# Designing a minibinder against a GreA/GreB family elongation factor

The surface covered by this binder lies on a GreA/GreB family elongation factor from Pseudomonas typographi, and combines a helical face with neighboring loops and strands. The binder has 64 residues in three helices. All structures and binding effects here are computed estimates that experiments would have to confirm.

Target sequence: MNKPLLIAQIIATLEQDHQVALRSVQTAREAATHEQSKAENKYDTRGLEASYLAHGQARRLEEISQALARYRTWTPAEHDPALGIRVGDLLRLAGPGGQPQWLFLGLDAAGLTLVAEFGPCTVITTQSPLGQALRGQGEGDNVSLALAGGVRAYSILEVY

Starting binder: MTLSERLIEFLEKEVLSNKYPDLAKNRYEYSVEVLEKVIKENGLSSEAAEEFKKRIKKHLKNMV

Modelled complex:
Amino acid sequence: MNKPLLIAQIIATLEQDHQVALRSVQTAREAATHEQSKAENKYDTRGLEASYLAHGQARRLEEISQALARYRTWTPAEHDPALGIRVGDLLRLAGPGGQPQWLFLGLDAAGLTLVAEFGPCTVITTQSPLGQALRGQGEGDNVSLALAGGVRAYSILEVY
Amino acid sequence: MTLSERLIEFLEKEVLSNKYPDLAKNRYEYSVEVLEKVIKENGLSSEAAEEFKKRIKKHLKNMV
Repeated sequence: MNKPLLIAQIIATLEQDHQVALRSVQTAREAATHEQSKAENKYDTRGLEASYLAHGQARRLEEISQALARYRTWTPAEHDPALGIRVGDLLRLAGPGGQPQWLFLGLDAAGLTLVAEFGPCTVITTQSPLGQALRGQGEGDNVSLALAGGVRAYSILEVY
Repeated sequence: MTLSERLIEFLEKEVLSNKYPDLAKNRYEYSVEVLEKVIKENGLSSEAAEEFKKRIKKHLKNMV
């Protein structure tokens, strides 16, 4: 597995998202300022809603910037079977439907999807139930999550 | 629809549209800040805001 290439792909995707987010922040701030200057009474929520959305775009931009900074300076350790799954490991899982999927347990940017040489891959982090359940497990182990929709069982096929 | 009801409807939609827990939590925290400021500045009842917090906290606990 070529982890350096995978991390480079994560960075490239985040750089693209950063450019989009930067433009969105500028547009949202201009729209929010315009709507606030038009509000004539306290019951007109359009300016408040526009300002809320502008704050969300600014927050998103900051989150992307932080993720980029973390990934750009990161060299993950090789997977160590004695330690089990940890941040930096690439996983192949089989979920309830049996169809395998690739997951990368990353530093940040959970939910990011990319197309790697081995196929589609999704970034997860230890901030989610699945990420937490996977920590310390290994190839051949099973994990189960108790979620609102019922129990989901996963088989850990490969770890890199 | 009252001012607080309209604002809560908007804020709830914005929080629930985030499918990732860390993003949804951030949106929730800001939503509470905005809602409480509006309630204070306009002398509104906080009852709807407390119901909003209860619903969203339940949603956030159930996210994958």

Each variant carries replacements in the binder and is compared with the parent sequence, meaning the best design up to that point.

## 1. What does P21F/K61E do?

Neither P21, in the binder's second helix, nor K61, in its third, touches the target steadily. The pair of replacements is predicted to stabilize the complex greatly, and both are carried forward.

F21 rests against target Q127 and S128 and forms a backbone-to-backbone hydrogen bond with A110. E61 meets target L147 and hydrogen-bonds to the backbone of A148. Binder K19 and Y20 also engage target D17. The gain cannot be assigned to either replacement alone.

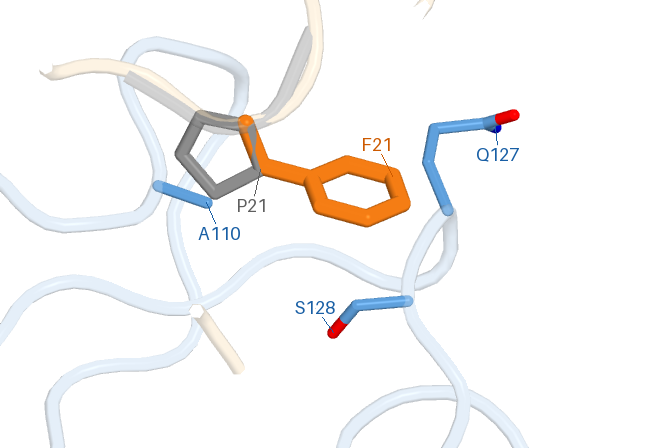
P21F near target A110, Q127 and S128, with the old side chain gray, the new one orange and target residues blue. Each close-up shows one of several predicted models, with close polar atoms joined by dashes; the text follows the consensus of the predictions, so the two can differ.

## 2. How does F21G fare?

F21 bonds to the backbone of target A110 and touches Q127 and S128. The variant ranks far worse, and no reliable binding arrangement emerges. Glycine can still make backbone hydrogen bonds, so the missing ring or the added flexibility is the likely cause.

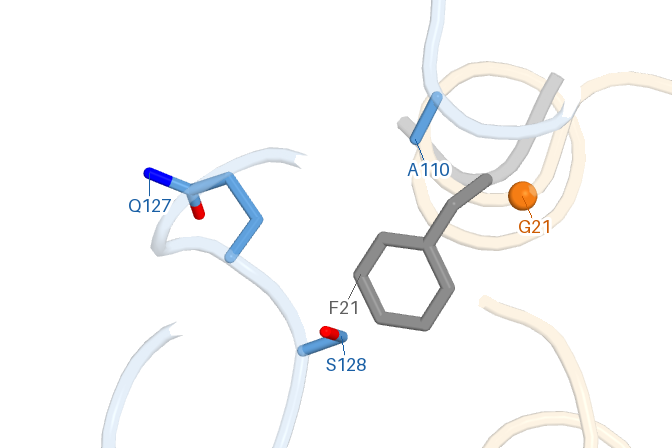
F21G beside target A110, Q127 and S128.

## 3. What follows from Y20E/R27Q?

The binder's loop residue Y20 lies among target L14, D17, A109, G111 and L112, hydrogen-bonding to D17. R27, in the second helix, touches target Y52 and G56 and hydrogen-bonds to Y52 and H55.

The combination is predicted to be very damaging, leaving the binder's placement uncertain. Glutamate may be repelled by target D17, and glutamine has less reach than arginine, but their effects cannot be separated.

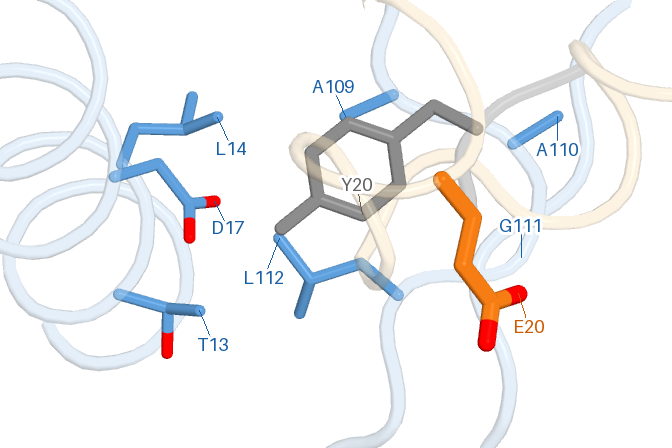
Y20E, overlaid on the parent's pose, near target L14, D17, A109 and L112.

## 4. What is the effect of F10I?

F10, in the binder's first helix, leans against target E49 and Y52. With isoleucine the modelled interface deteriorates sharply, and no dependable docking is found. A short, branched side chain probably cannot cover the surface that the flat ring does.

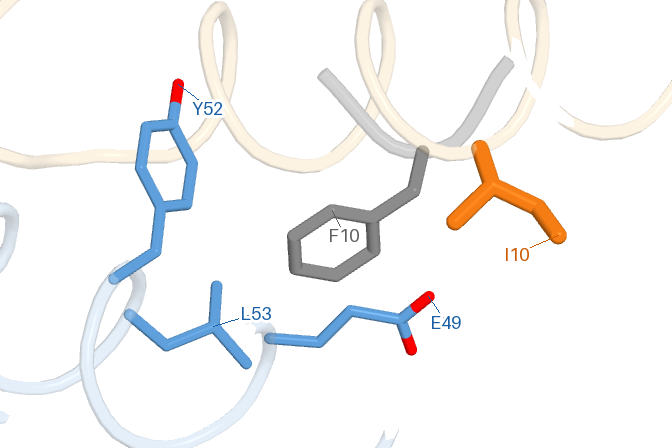
F10I, overlaid on the parent's pose, with target E49, Y52 and L53.

## 5. How does L3I/Y20I compare?

Binder L3 touches target T45, while Y20 occupies the site around target L14, D17 and L112. This variant ranks far worse.

I3 contacts target Y43 and T45, but I20 keeps only A109, and the salt bridge from binder K19 to target D17 disappears. The lost contacts suggest position 20 is responsible, although neither replacement is tested alone.

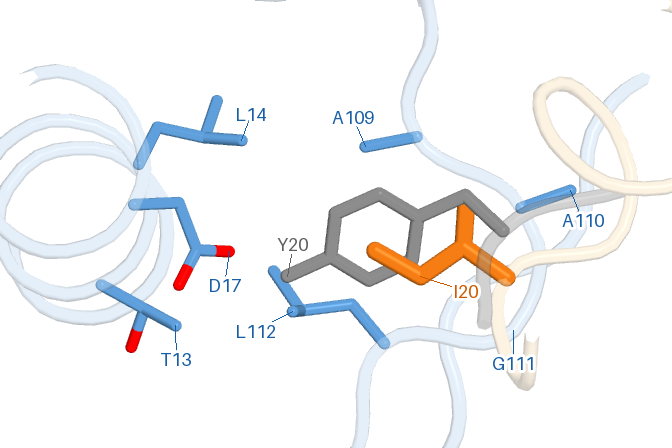
Y20I among target L14, D17, A109 and L112.

## 6. What happens with L11I?

L11, in the binder's first helix, sits against target Y52. Isoleucine is predicted to be advantageous and joins the parent sequence. It touches the same tyrosine, while binder E14 gains a hydrogen bond to target Q57. A subtle adjustment of the helix may be involved, but the contacts offer no clear explanation.

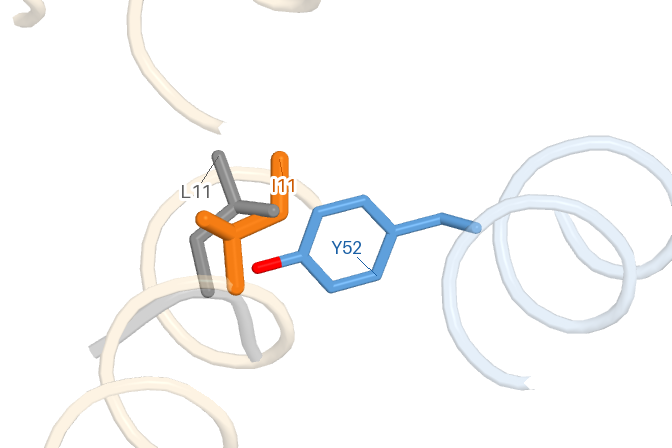
L11I next to target Y52.

## 7. What does L23K bring?

L23, in the binder's second helix, lies against target R60 and E63. Lysine is predicted to destabilize the complex severely, and the binder has no well-defined position. Leucine probably fits against the hydrocarbon portions of these charged side chains, whereas lysine brings a positive charge close to R60.

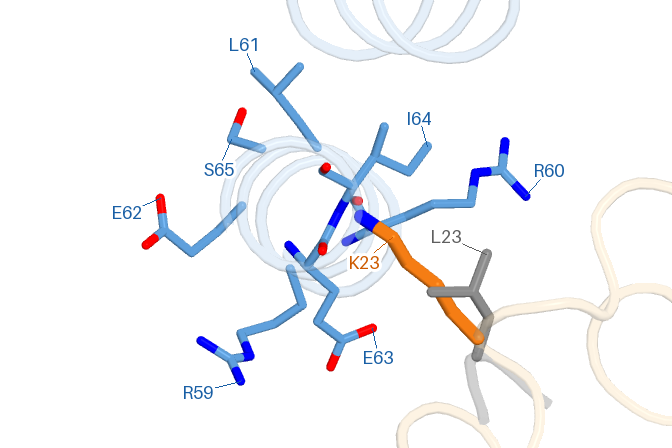
L23K, overlaid on the parent's pose, near target R60, E63 and I64.

## 8. What comes of V64S?

V64, the binder's last residue, nestles against target A110 and I124, and its backbone hydrogen-bonds to S128. The modelled interface deteriorates greatly with serine.

S64 makes no lasting contact and the binder shifts. Binder E14 gains a salt bridge to target R60 but leaves L53 and Q57, and binder F21 leaves target Q127. Valine seems to provide a hydrophobic anchor that small, polar serine cannot.

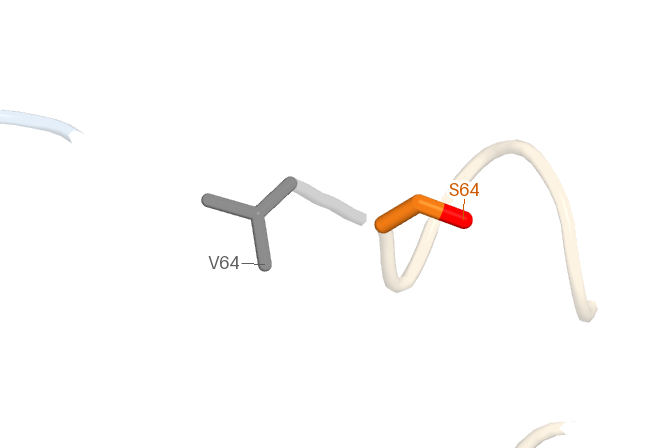
V64S, with no target residue close enough to be drawn.

## 9. How does F10K behave?

The ring of binder F10 covers target E49 and Y52. The lysine variant ranks worse.

K10 forms a salt bridge with target E49 and touches L53, but no longer meets Y52. Binder L7 loses target L48, and binder E14 loses Y52 and L53. The charge pair and some new contacts elsewhere apparently compensate only partly for the ring.

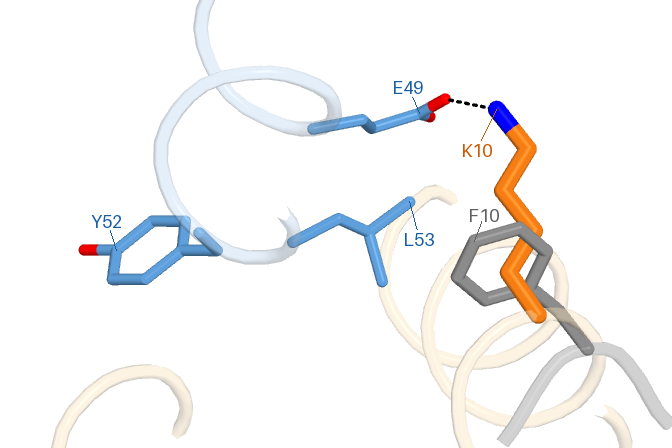
F10K with target E49, Y52 and L53.

## 10. Where does F21P/E61K lead?

Binder F21 engages target A110, Q127, S128 and P129, while E61 engages L147 and the backbone of A148. Restoring both starting residues is predicted to be highly damaging, with no trustworthy placement of the binder.

Proline lacks both the aromatic ring and a backbone NH, and lysine cannot accept hydrogen bonds as glutamate does. The result agrees with the first variant, again without separating the two positions.

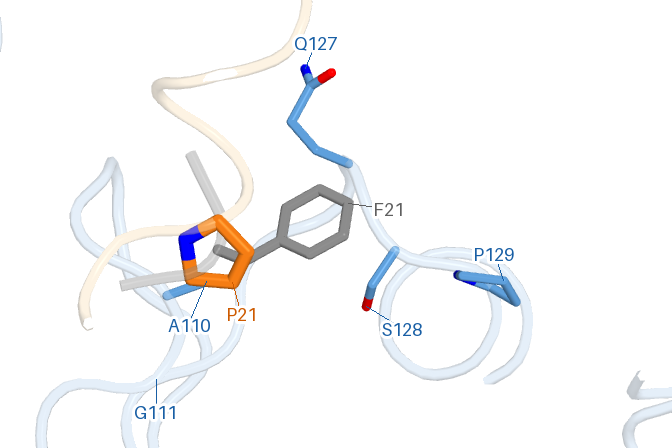
F21P beside target A110, Q127, S128 and P129.

## 11. What does F10G change?

Glycine removes the binder side chain that lies on target E49 and Y52. This is predicted to destabilize the complex strongly.

G10 only grazes target L53. Binder L3 and R6 now touch target E49, but L7 and E14 lose the same contacts as with lysine. All three replacements at position 10 suggest that the ring helps seat the first helix.

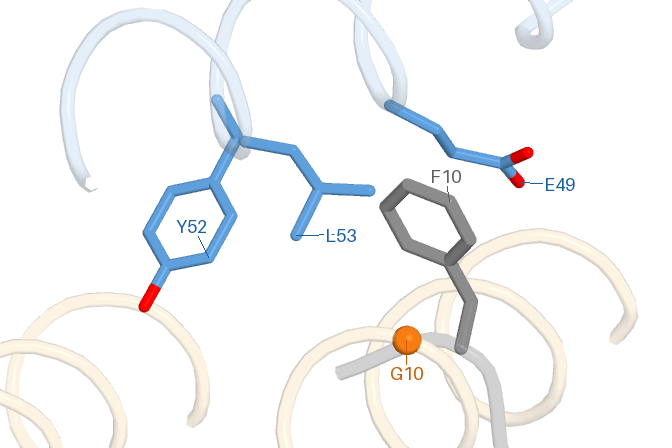
F10G facing target E49, Y52 and L53.

## 12. What results from N18E?

N18, in the loop after the binder's first helix, makes only marginal contact with target R60. With glutamate the modelled interface improves, and the replacement is kept.

E18 lies along target R60 and forms a salt bridge with it, so extra length and negative charge probably both help. Binder F10 adds a contact with target L53, and Y30 adds G56 and R59, though binder E14 loses its bond to target Q57.

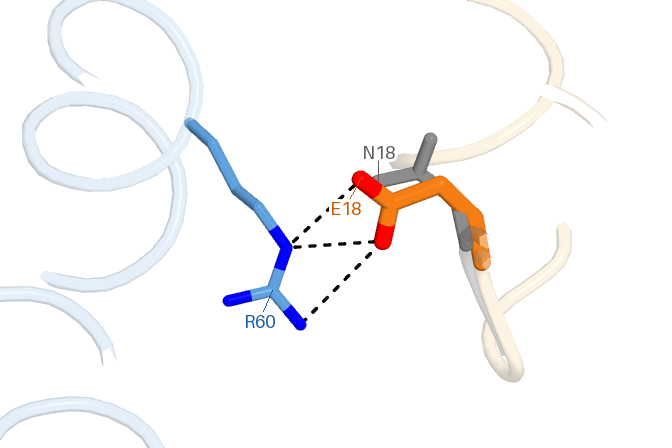
N18E next to target R60.

## 13. How does S4A turn out?

S4, early in the binder's first helix, has no persistent target contact. The alanine variant ranks better and becomes the parent sequence.

A4 also stays clear of the target, while binder R6 gains a contact with target T45. Alanine's preference for helices may steady this segment, but that is only an inference.

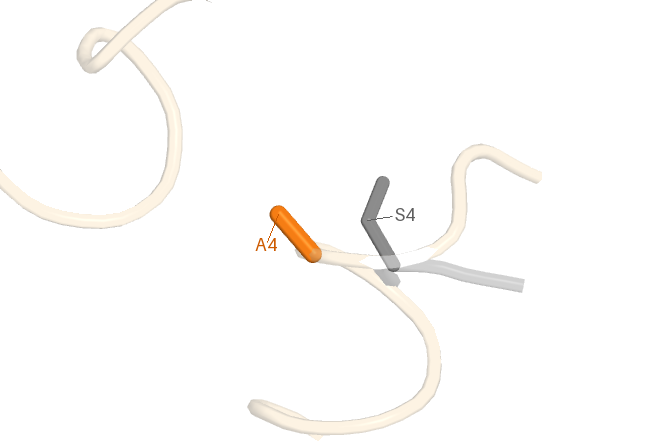
S4A, with no target residue near enough to appear.

## 14. What difference does Y20F make?

Binder Y20 contacts target L14, D17, A109 and L112 and hydrogen-bonds to D17. Removing its hydroxyl is predicted to be very damaging.

F20 touches target A110 and G111 instead, and binder E18, D22 and L23 each lose a contact. The bond to target D17 probably holds the ring in place, which also fits the earlier variants with glutamate or isoleucine here.

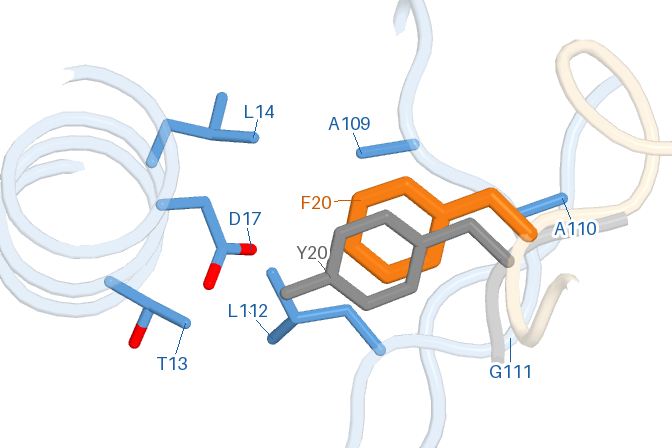
Y20F among target L14, D17, A110 and G111.

## 15. How does L23I perform?

Binder L23 now reaches target R60, E63 and I64. With isoleucine, the modelled interface deteriorates.

I23 keeps target R60 and E63 but misses I64, and binder F10 and E14 lose target L53, despite some new contacts elsewhere. Taken with the lysine variant, this suggests that the site prefers leucine's shape as well as its nonpolar character.

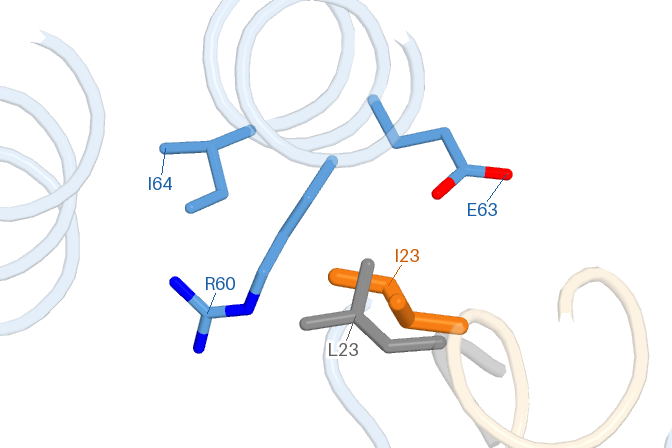
L23I with target R60, E63 and I64.

## 16. What follows from K19I?

K19, in the binder's loop, forms a salt bridge with target D17. Isoleucine is predicted to destabilize the complex greatly, and no convincing bound arrangement remains. It cannot pair with the aspartate, so the loop probably loses an important tether.

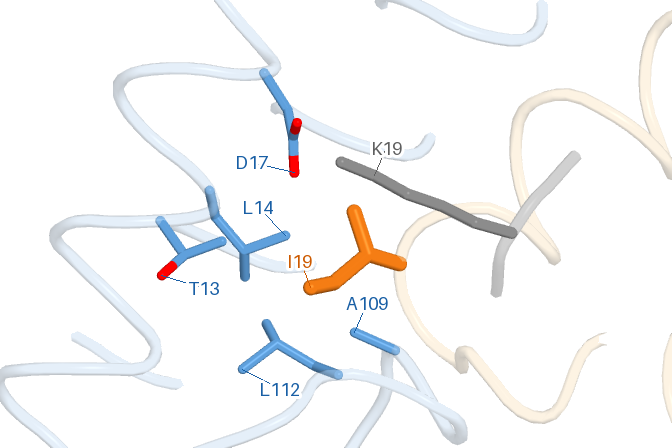
K19I, overlaid on the parent's pose, near target L14 and D17.

## 17. What does D22E do?

D22, in the binder's second helix, hydrogen-bonds to the backbone of target A109 and A110, while touching the like-charged D108. The glutamate variant ranks worse.

E22 keeps the bond to target A110, adds one to T125 and touches Q127. However, it loses A109 and remains near D108. The shorter aspartate seems better matched to this loop's backbone.

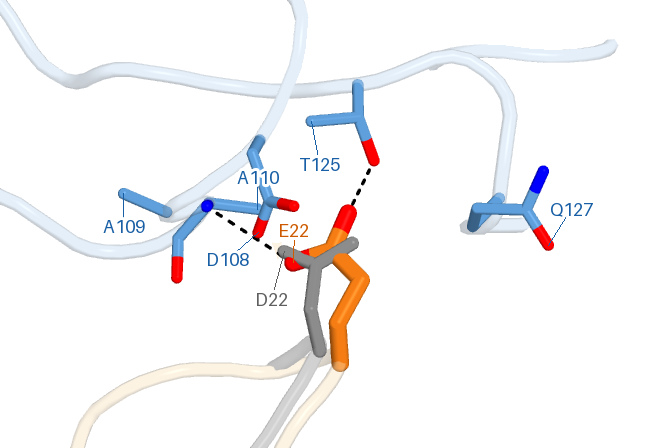
D22E near target D108, A109, A110, T125 and Q127.

## What this target wants from a binder

The best design carries S4A/L11I/N18E/P21F/K61E. It ranks far better than the start, and its interface is predicted with confidence.

Final binder: MTLAERLIEFIEKEVLSEKYFDLAKNRYEYSVEVLEKVIKENGLSSEAAEEFKKRIKKHLENMV

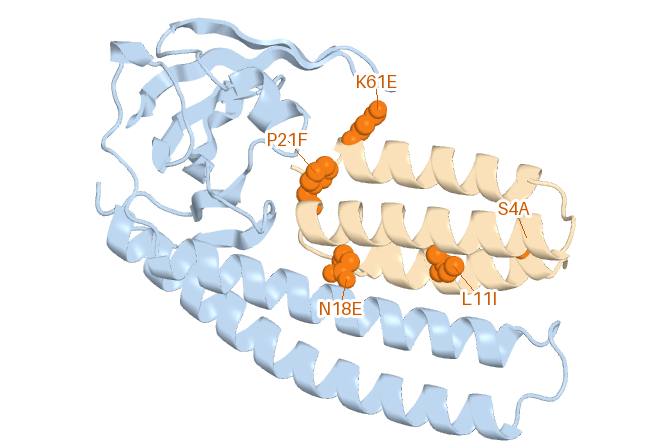
The final complex, with the target pale blue, the binder pale orange and side chains that differ from the start as orange spheres.

On the target's helical face, the predictions favor an aromatic ring at binder position 10 against target E49, Y52 and L53, with isoleucine beside it at 11. Around target R60, they favor glutamate at binder position 18 and leucine at 23. Target D17 is best served by a positive charge at binder position 19 and tyrosine, hydroxyl included, at 20.

Along the target's loops and strands, the predictions favor binder F21 together with E61, a short aspartate at 22 and a hydrophobic valine at 64. Away from the interface, alanine is preferred at binder position 4.

They disfavor removing the rings at binder positions 10 and 21, giving up either link to target D17, or putting polar side chains at binder positions 23 and 64. Even conservative replacements such as Y20F, L23I and D22E are predicted to weaken binding.